Replacements in a nanobody against a DRTGG domain-containing protein

The target is a DRTGG domain-containing protein from an Armatimonadota bacterium.

Target sequence: MRWSDLVAALDATEAVSAPDFEFENCAAADLLSDILGTDKEDFVILTGQASPQAIRTAIAVGALGMVVVRGKHLPAETIALAENHGVPLAVTRLRMFETCVTAGEHLWTSPSIKS

Starting nanobody, numbered sequentially along the chain: EVQLQESGGGLVQAGGSLRLSCAASGSTISKYVMGWYRQAPGKQREVVAVINIKGKLNYVDSVKGRFTISRDNAKNTVYLQMNSLKPEDTAVYYCNVLSVFDPSLDEWGKGTLVTVSS

Predicted structure:
């Protein structure tokens, strides 16, 4: 799935843009410890976290991008950290469940490649 | 406390190879998230390759199969092996260390210029 397709499907606003990319999975969590514990590859994070620490966590686990749910305000420090590390960052007004369902519909059109 | 010095940049023809080095001093790099980033003229800085906290290697799609990030803990050095170089790889390349929990420990290198001619 392409990042640009996810952003469009979620009606998201990009706070930090980057060259488009493909990804294979999503990791949805609000707890940083759950994000840090992921073993997923080629994934985008879906989270309710808007803090700079969430961006640091995304970088640390090798996430390809991050979507913040519920239309949360992104502090300037969060945006700056994502910008400086080239982390694609978008915000959707959707809540977590709807965000996950929408992402899953696009990712899981071929059930044999999903987990 | 960590200080970073990149080297190995230069002019190379398309299809060629370069190896970038990032020597660290002041702390051991094995405790940090290490990465290579690049910034082409008039563009935003983008991630190239990262060694994550579990030691797993991640790459931007445009360099997969061509670039390899590695770490030598004995030399306290991170490398970027760049093969099959293309003109669109032309950029200033930066080394970065990132601490997951303490932003005061983050550091950027000064950058090394890579120019790929057609």

All structures and binding effects here are computed estimates, untested by experiment.

Q: The binder's Ile53, in CDR2, packs on the target's Ala60 and shares a backbone hydrogen bond with it, while Asp102, in CDR3, grazes the target's Arg56. What does I53R+D102E do?

A: The variant ranks about level with the starting design, which remains the baseline. Neither new side chain holds a steady contact, but the binder's Asn52 and Lys56 find new hydrogen bonds to the target's backbone, perhaps offsetting the losses.

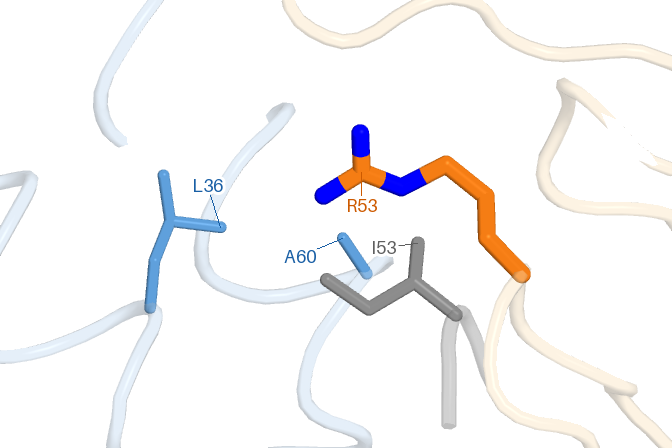
I53R beside the target's Leu36 and Ala60, with the old side chain gray, the new one orange and target residues blue. Only one of the repeated predictions is pictured each time, with dashes for its possible hydrogen bonds; the text goes by what most predictions agree on, which may be fewer bonds.

Q: In CDR3, Asn96 hydrogen-bonds to the target's His85, and the backbone of Ser99 to the target's Arg56. How does N96I+S99D fare?

A: It is less likely to bind, by the model, and is dropped. Asp99 keeps the backbone bond but forms no salt bridge. Ile96, with no polar side chain, only brushes His85, and the binder's Ile53 leaves the target's Ala60. Either loss could contribute.

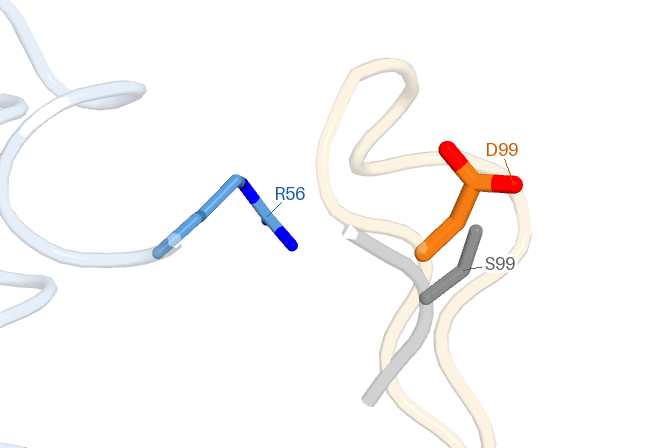
S99D with the target's Arg56.

Q: The binder's Lys56, in CDR2, packs on the target's Glu41 and forms a salt bridge with it. What if it changes along with Asn96, the partner of the target's His85, in K56R+N96T?

A: The pair is computed to be unfavorable, so the baseline stands. The new arginine still lies on Glu41 but trades the salt bridge for a hydrogen bond to the backbone of the target's Lys40. Thr96 makes no lasting contact. The binder's Tyr37 bonds to His85 instead, apparently without making up the difference.

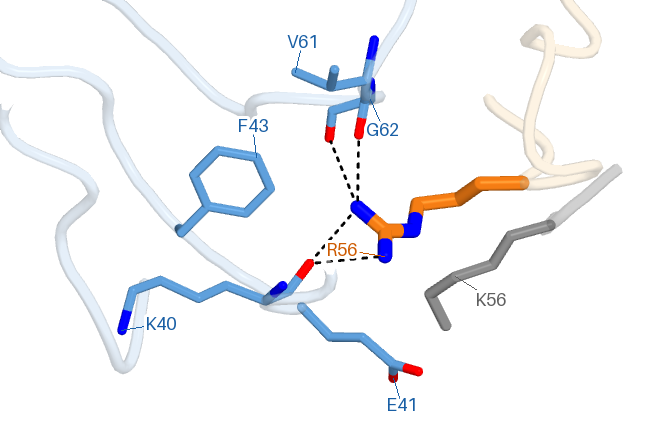
K56R among the target's Lys40, Glu41 and Val61.

Q: In CDR3, Phe101 rests on the target's Leu36 and Pro103 on the target's Arg56. What comes of F101L+P103Y?

A: The ranking hardly moves, and the baseline is kept. Leu101 loses touch with the target, while Tyr103 packs on the target's Gln53 and bonds to Arg56 through its backbone. The binder's Asp106 switches from its salt bridge with Arg56 to a hydrogen bond with the target's His85. Gains and losses may cancel.

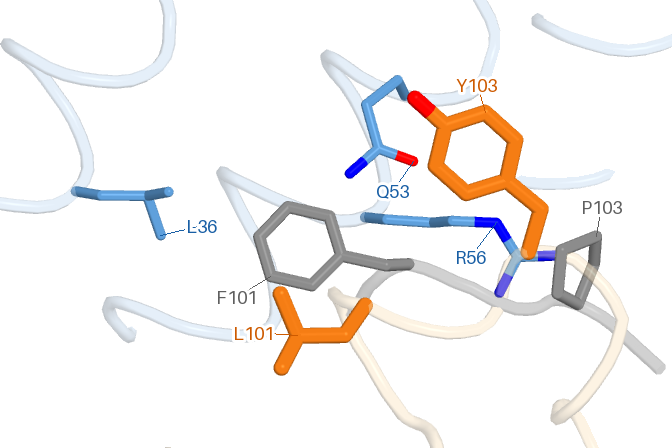
F101L+P103Y near the target's Leu36, Gln53 and Arg56.

Q: Asn58, in CDR2, barely reaches the target's Gly62, and Asp106, in CDR3, forms a salt bridge with the target's Arg56. What is the effect of N58D+D106G?

A: The variant ranks far lower and is discarded. The model cannot place it reliably. Glycine removes a side chain able to pair with the target and may loosen the loop, but a share for Asp58 cannot be excluded.

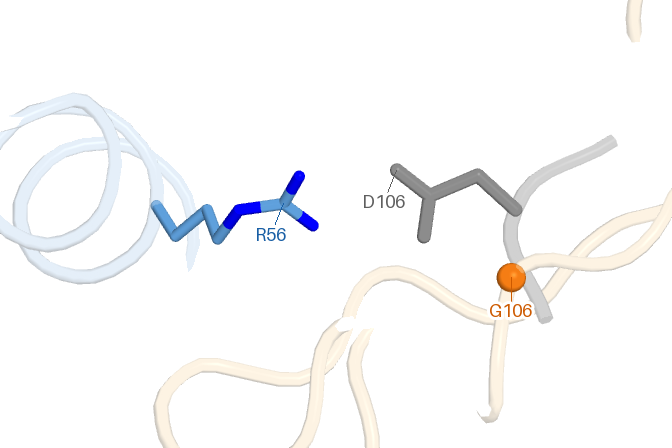
D106G with the target's Arg56.

Q: Val100, in CDR3, holds the target's Gln53 and Arg56 through backbone hydrogen bonds. What happens with V100Y?

A: This replacement is predicted to stabilize the complex and becomes the baseline. Tyr100 keeps both bonds, packs against the target's Leu36, Gln53, Arg56, Thr57 and Ala60, and adds a hydrogen bond to Thr57. Leu36 loses the binder's Phe101 but gains its Ile53. The ring probably fills space between helical residues that valine leaves empty, while offering Thr57 a polar partner.

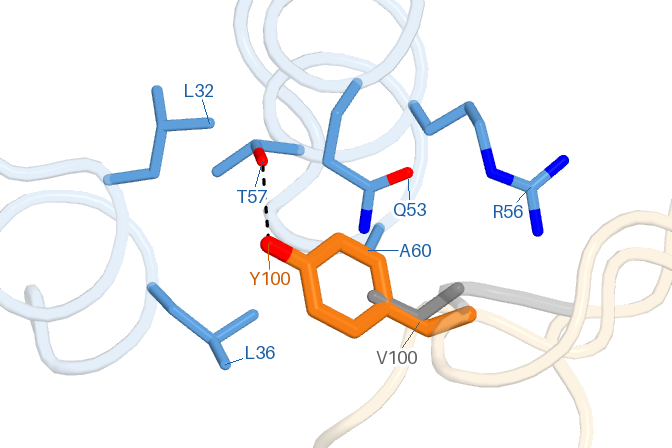
V100Y among the target's Leu36, Gln53, Arg56, Thr57 and Ala60.

Q: Tyr100 now occupies that patch of the target, and its neighbor Phe101 has no steady contact. Where does Y100V+F101T land?

A: It ranks lower, and the baseline keeps its tyrosine. Val100 retains only a backbone bond to the target's Gln53 and packing on Ala60, while Thr101 skims Gln53. Since the tyrosine helps on its own, losing it is the likely cause.

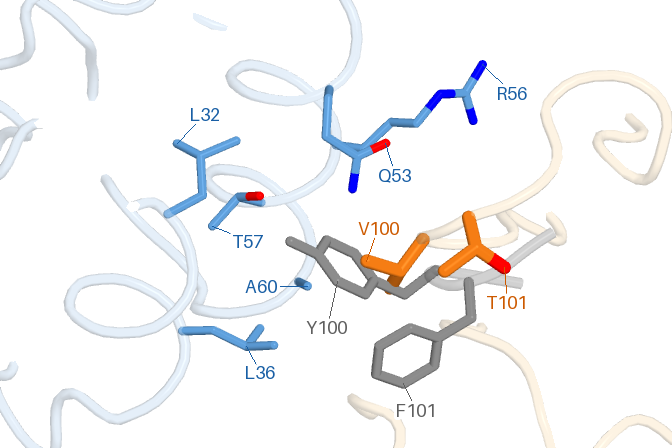
Y100V+F101T with the target's Leu36, Gln53, Arg56 and Thr57.

Q: The binder's Asp102 lightly touches the target's Arg56, and its Asp106 pairs with that same arginine. What does the model make of D102P+D106K?

A: The variant is much less likely to bind, by the model, and is set aside with no dependable pose. Lysine would put a positive charge near Arg56, and proline could distort CDR3. Their effects cannot be separated.

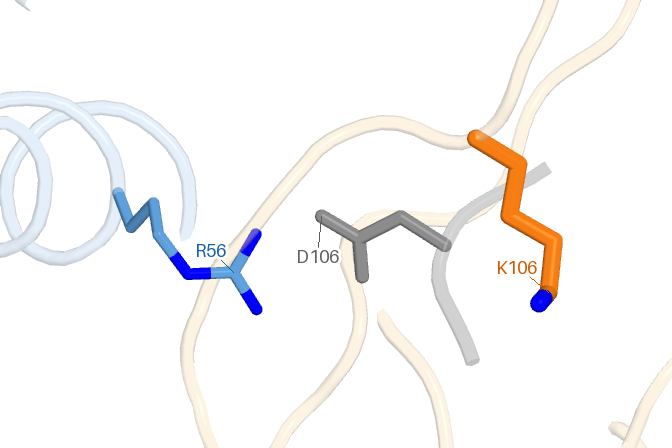
D106K, laid onto the earlier design's pose, beside the target's Arg56.

Q: The binder's Asn58 just reaches the target's Gly62, while Tyr100 packs broadly and bonds to the target's Thr57. What follows from N58R+Y100K?

A: The combination is computed to be strongly unfavorable and is not kept. Arg58 bonds to the backbone of the target's Gly86. Lys100 packs on the target's Leu36 and Ala60 but loses Thr57 and Arg56, and the binder's Ile53 gives up its backbone bond to Ala60. A flexible, charged chain seems a poor substitute for a ring beside the positive Arg56.

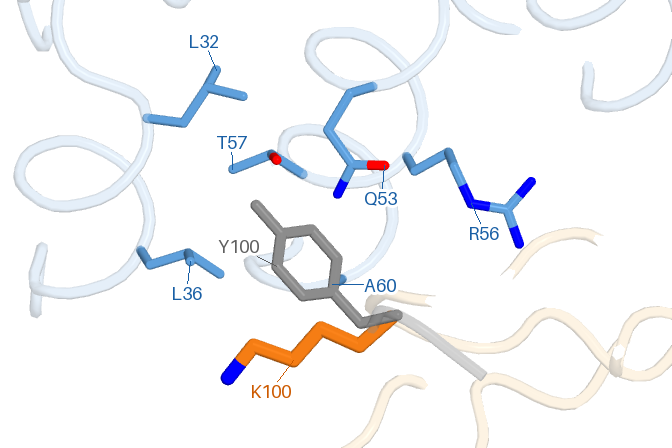
Y100K with the target's Leu36, Arg56, Thr57 and Ala60.

Q: Asn52, in CDR2, leans on the target's Val61, and Tyr100 spans the target's Leu36, Gln53, Arg56, Thr57 and Ala60. How does N52S+Y100W compare?

A: It is predicted to destabilize the complex, so the baseline holds. Ser52 still touches Val61. Trp100 keeps a hydrogen bond to Thr57 but loses packing on Thr57 and Ala60, along with the backbone bond to Arg56. The larger ring may fit less snugly, though the serine could also matter.

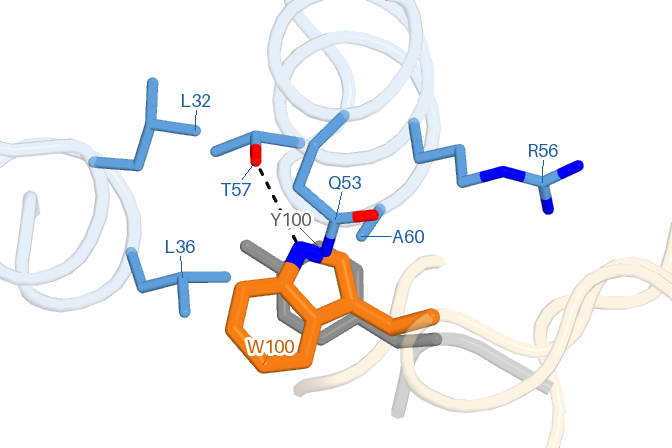
Y100W with the target's Leu36, Gln53, Arg56, Thr57 and Ala60.

Q: The binder's Asn96 bonds to the target's His85, and Pro103 packs on the target's Arg56. What about N96Q+P103A?

A: This variant ranks far below the baseline and is left behind. No trustworthy pose emerges to explain why. Glutamine keeps the amide but lengthens its reach, which might misplace it, and alanine might let CDR3 move more freely.

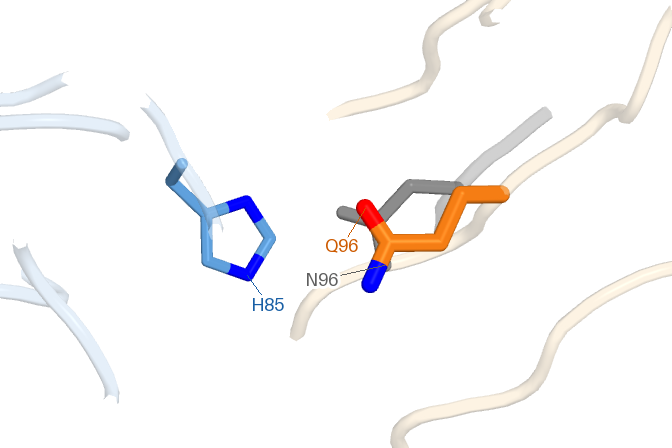
N96Q with the target's His85.

Q: N96L+Y100P+P103T changes three CDR3 residues: Asn96 on the target's His85, Tyr100 on the patch around the target's Thr57, and Pro103 on the target's Arg56. What results?

A: The model finds binding far less likely and settles on no pose, so nothing is carried forward. Proline has neither an aromatic ring nor a backbone NH, and leucine cannot replace the asparagine's hydrogen bond. Any of the three changes could contribute.

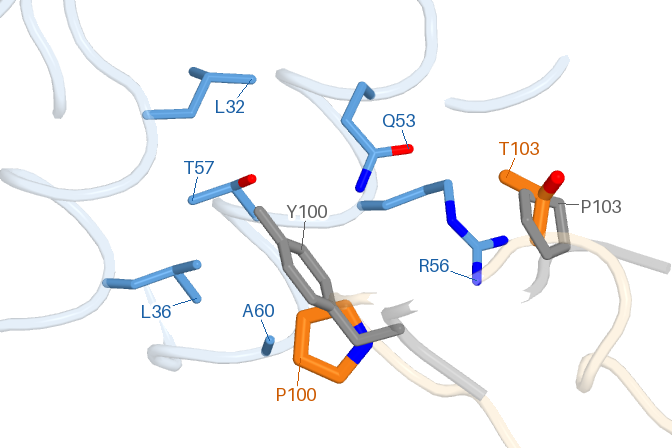
Y100P+P103T near the target's Leu36, Gln53, Arg56 and Thr57.

Q: The binder's Ile53 packs on the target's Leu36 and Ala60, with a backbone bond to the latter. Leu98, in CDR3, packs on the target's Arg56 and Ile59. What does I53W+L98V bring?

A: The pair is computed to be favorable and forms the new baseline. Trp53 covers Leu36 and Ala60 without the backbone bond, and the binder's Asn52 now bonds to the Ala60 backbone. Val98 touches the target's His85 instead of its former partners, and the binder's Lys56 loses its salt bridge to Glu41. The broad indole may suit this nonpolar surface, but neither replacement is tested alone.

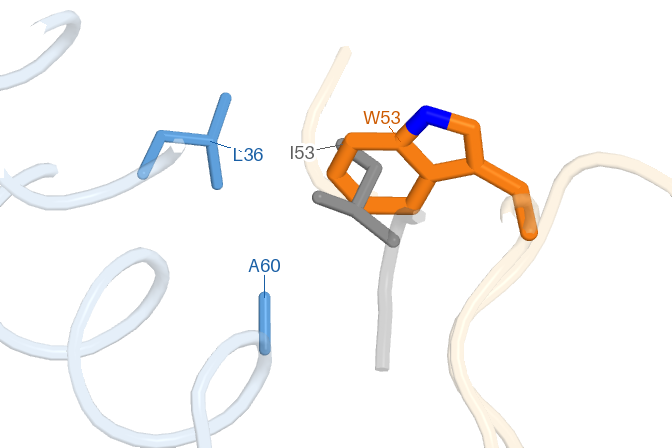
I53W against the target's Leu36 and Ala60, with the old binder laid onto the new pose.

Q: The binder's Asn58 now packs on the target's Gly62, and Tyr100 still lies on the target's Leu36, Gln53, Arg56 and Thr57. How does N58W+Y100N turn out?

A: It is predicted to destabilize the complex severely and is rejected. Without a reliable pose, the reason is uncertain. Asparagine is probably too small and polar to cover the tyrosine's patch, and tryptophan may crowd Gly62.

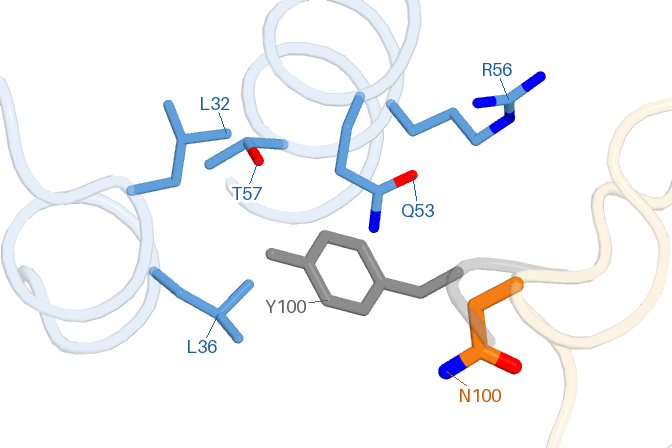
Y100N, laid onto the earlier design's pose, with the target's Leu36, Gln53, Arg56 and Thr57.

Q: The binder's Asn58 rests on the target's Gly62, Val98 touches His85, and Pro103 now only grazes the target's Arg56. What does N58S+V98L+P103D do?

A: It ranks higher, and all three replacements enter the baseline. The restored Leu98 reaches the target's Arg56, Ile59 and His85 together. Ser58 has only faint contact with the target's Val61 and Gly62, and Asp103 with Arg56. Leucine's longer reach is a plausible explanation, and Asp103 may add some attraction to the arginine, but neither effect is isolated.

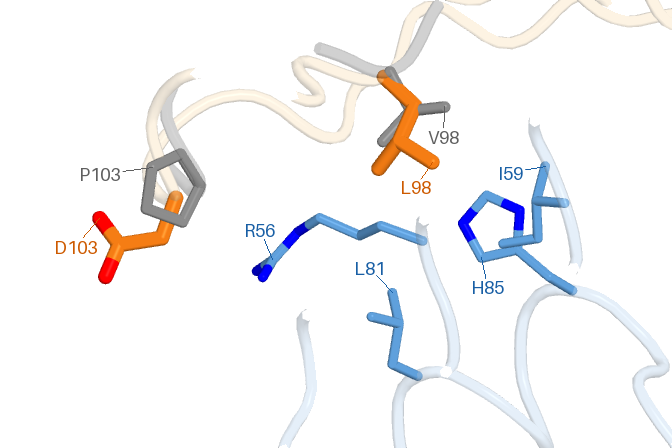
V98L+P103D with the target's Arg56, Ile59 and His85.

Q: The binder's Ser58 brushes the target's Val61 and Gly62, Leu98 packs on Arg56, Ile59 and His85, and Tyr100 bonds to Thr57. What is the outcome of S58A+L98Y+Y100A?

A: The set is computed to be highly unfavorable, leaving the baseline unchanged. The model offers no convincing placement. Alanine removes the ring at 100, and tyrosine may be too bulky at 98, though the individual costs are unknown.

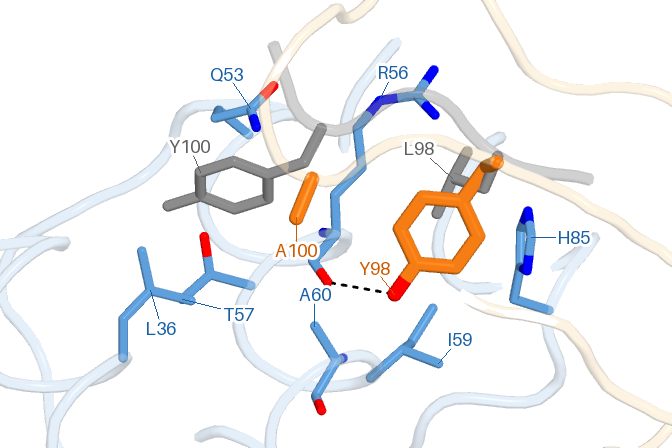
L98Y+Y100A among the target's Leu36, Arg56, Thr57, Ile59 and His85.

The best design overall carries I53W+N58S+V100Y+P103D. It ranks far higher than the start, and its interface is predicted with confidence.

Final sequence: EVQLQESGGGLVQAGGSLRLSCAASGSTISKYVMGWYRQAPGKQREVVAVINWKGKLSYVDSVKGRFTISRDNAKNTVYLQMNSLKPEDTAVYYCNVLSYFDDSLDEWGKGTLVTVSS

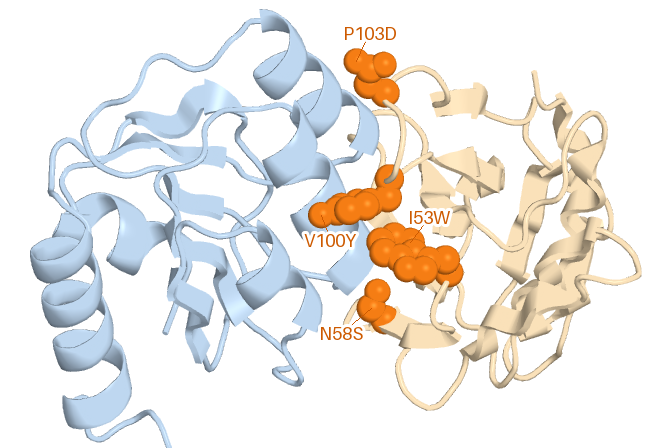
The whole final complex, with the target pale blue, the binder pale orange and side chains that differ from the start as orange spheres.

Against this target, the predictions favor covering the helical surface formed by Leu36, Gln53, Arg56, Thr57, Ile59 and Ala60. The clearest preference is for tyrosine at binder position 100, which combines broad packing with a hydrogen bond to Thr57 and is the only replacement tested alone. With less certainty, they favor a large nonpolar ring at 53, over Leu36 and Ala60, and leucine at 98, reaching Arg56, Ile59 and His85.

The target's His85 is a second focus, contacted in the final model by the binder's Asp106 and framework residues Tyr37 and Trp108. At the edges, the binder's Asn52 and Lys56 bond to the target's backbone, and its Lys64 pairs with the target's Asp42, although the binder's Asp61 puts a like charge nearby. The starting salt bridges to Glu41 and Arg56 appear dispensable.

The predictions argue against replacing the binder's Tyr100, Asn96 or Asp106. Every variant that does so ranks lower, though each also carries other changes. Positions 101 to 103 seem to tolerate some variation, provided those residues stay in place.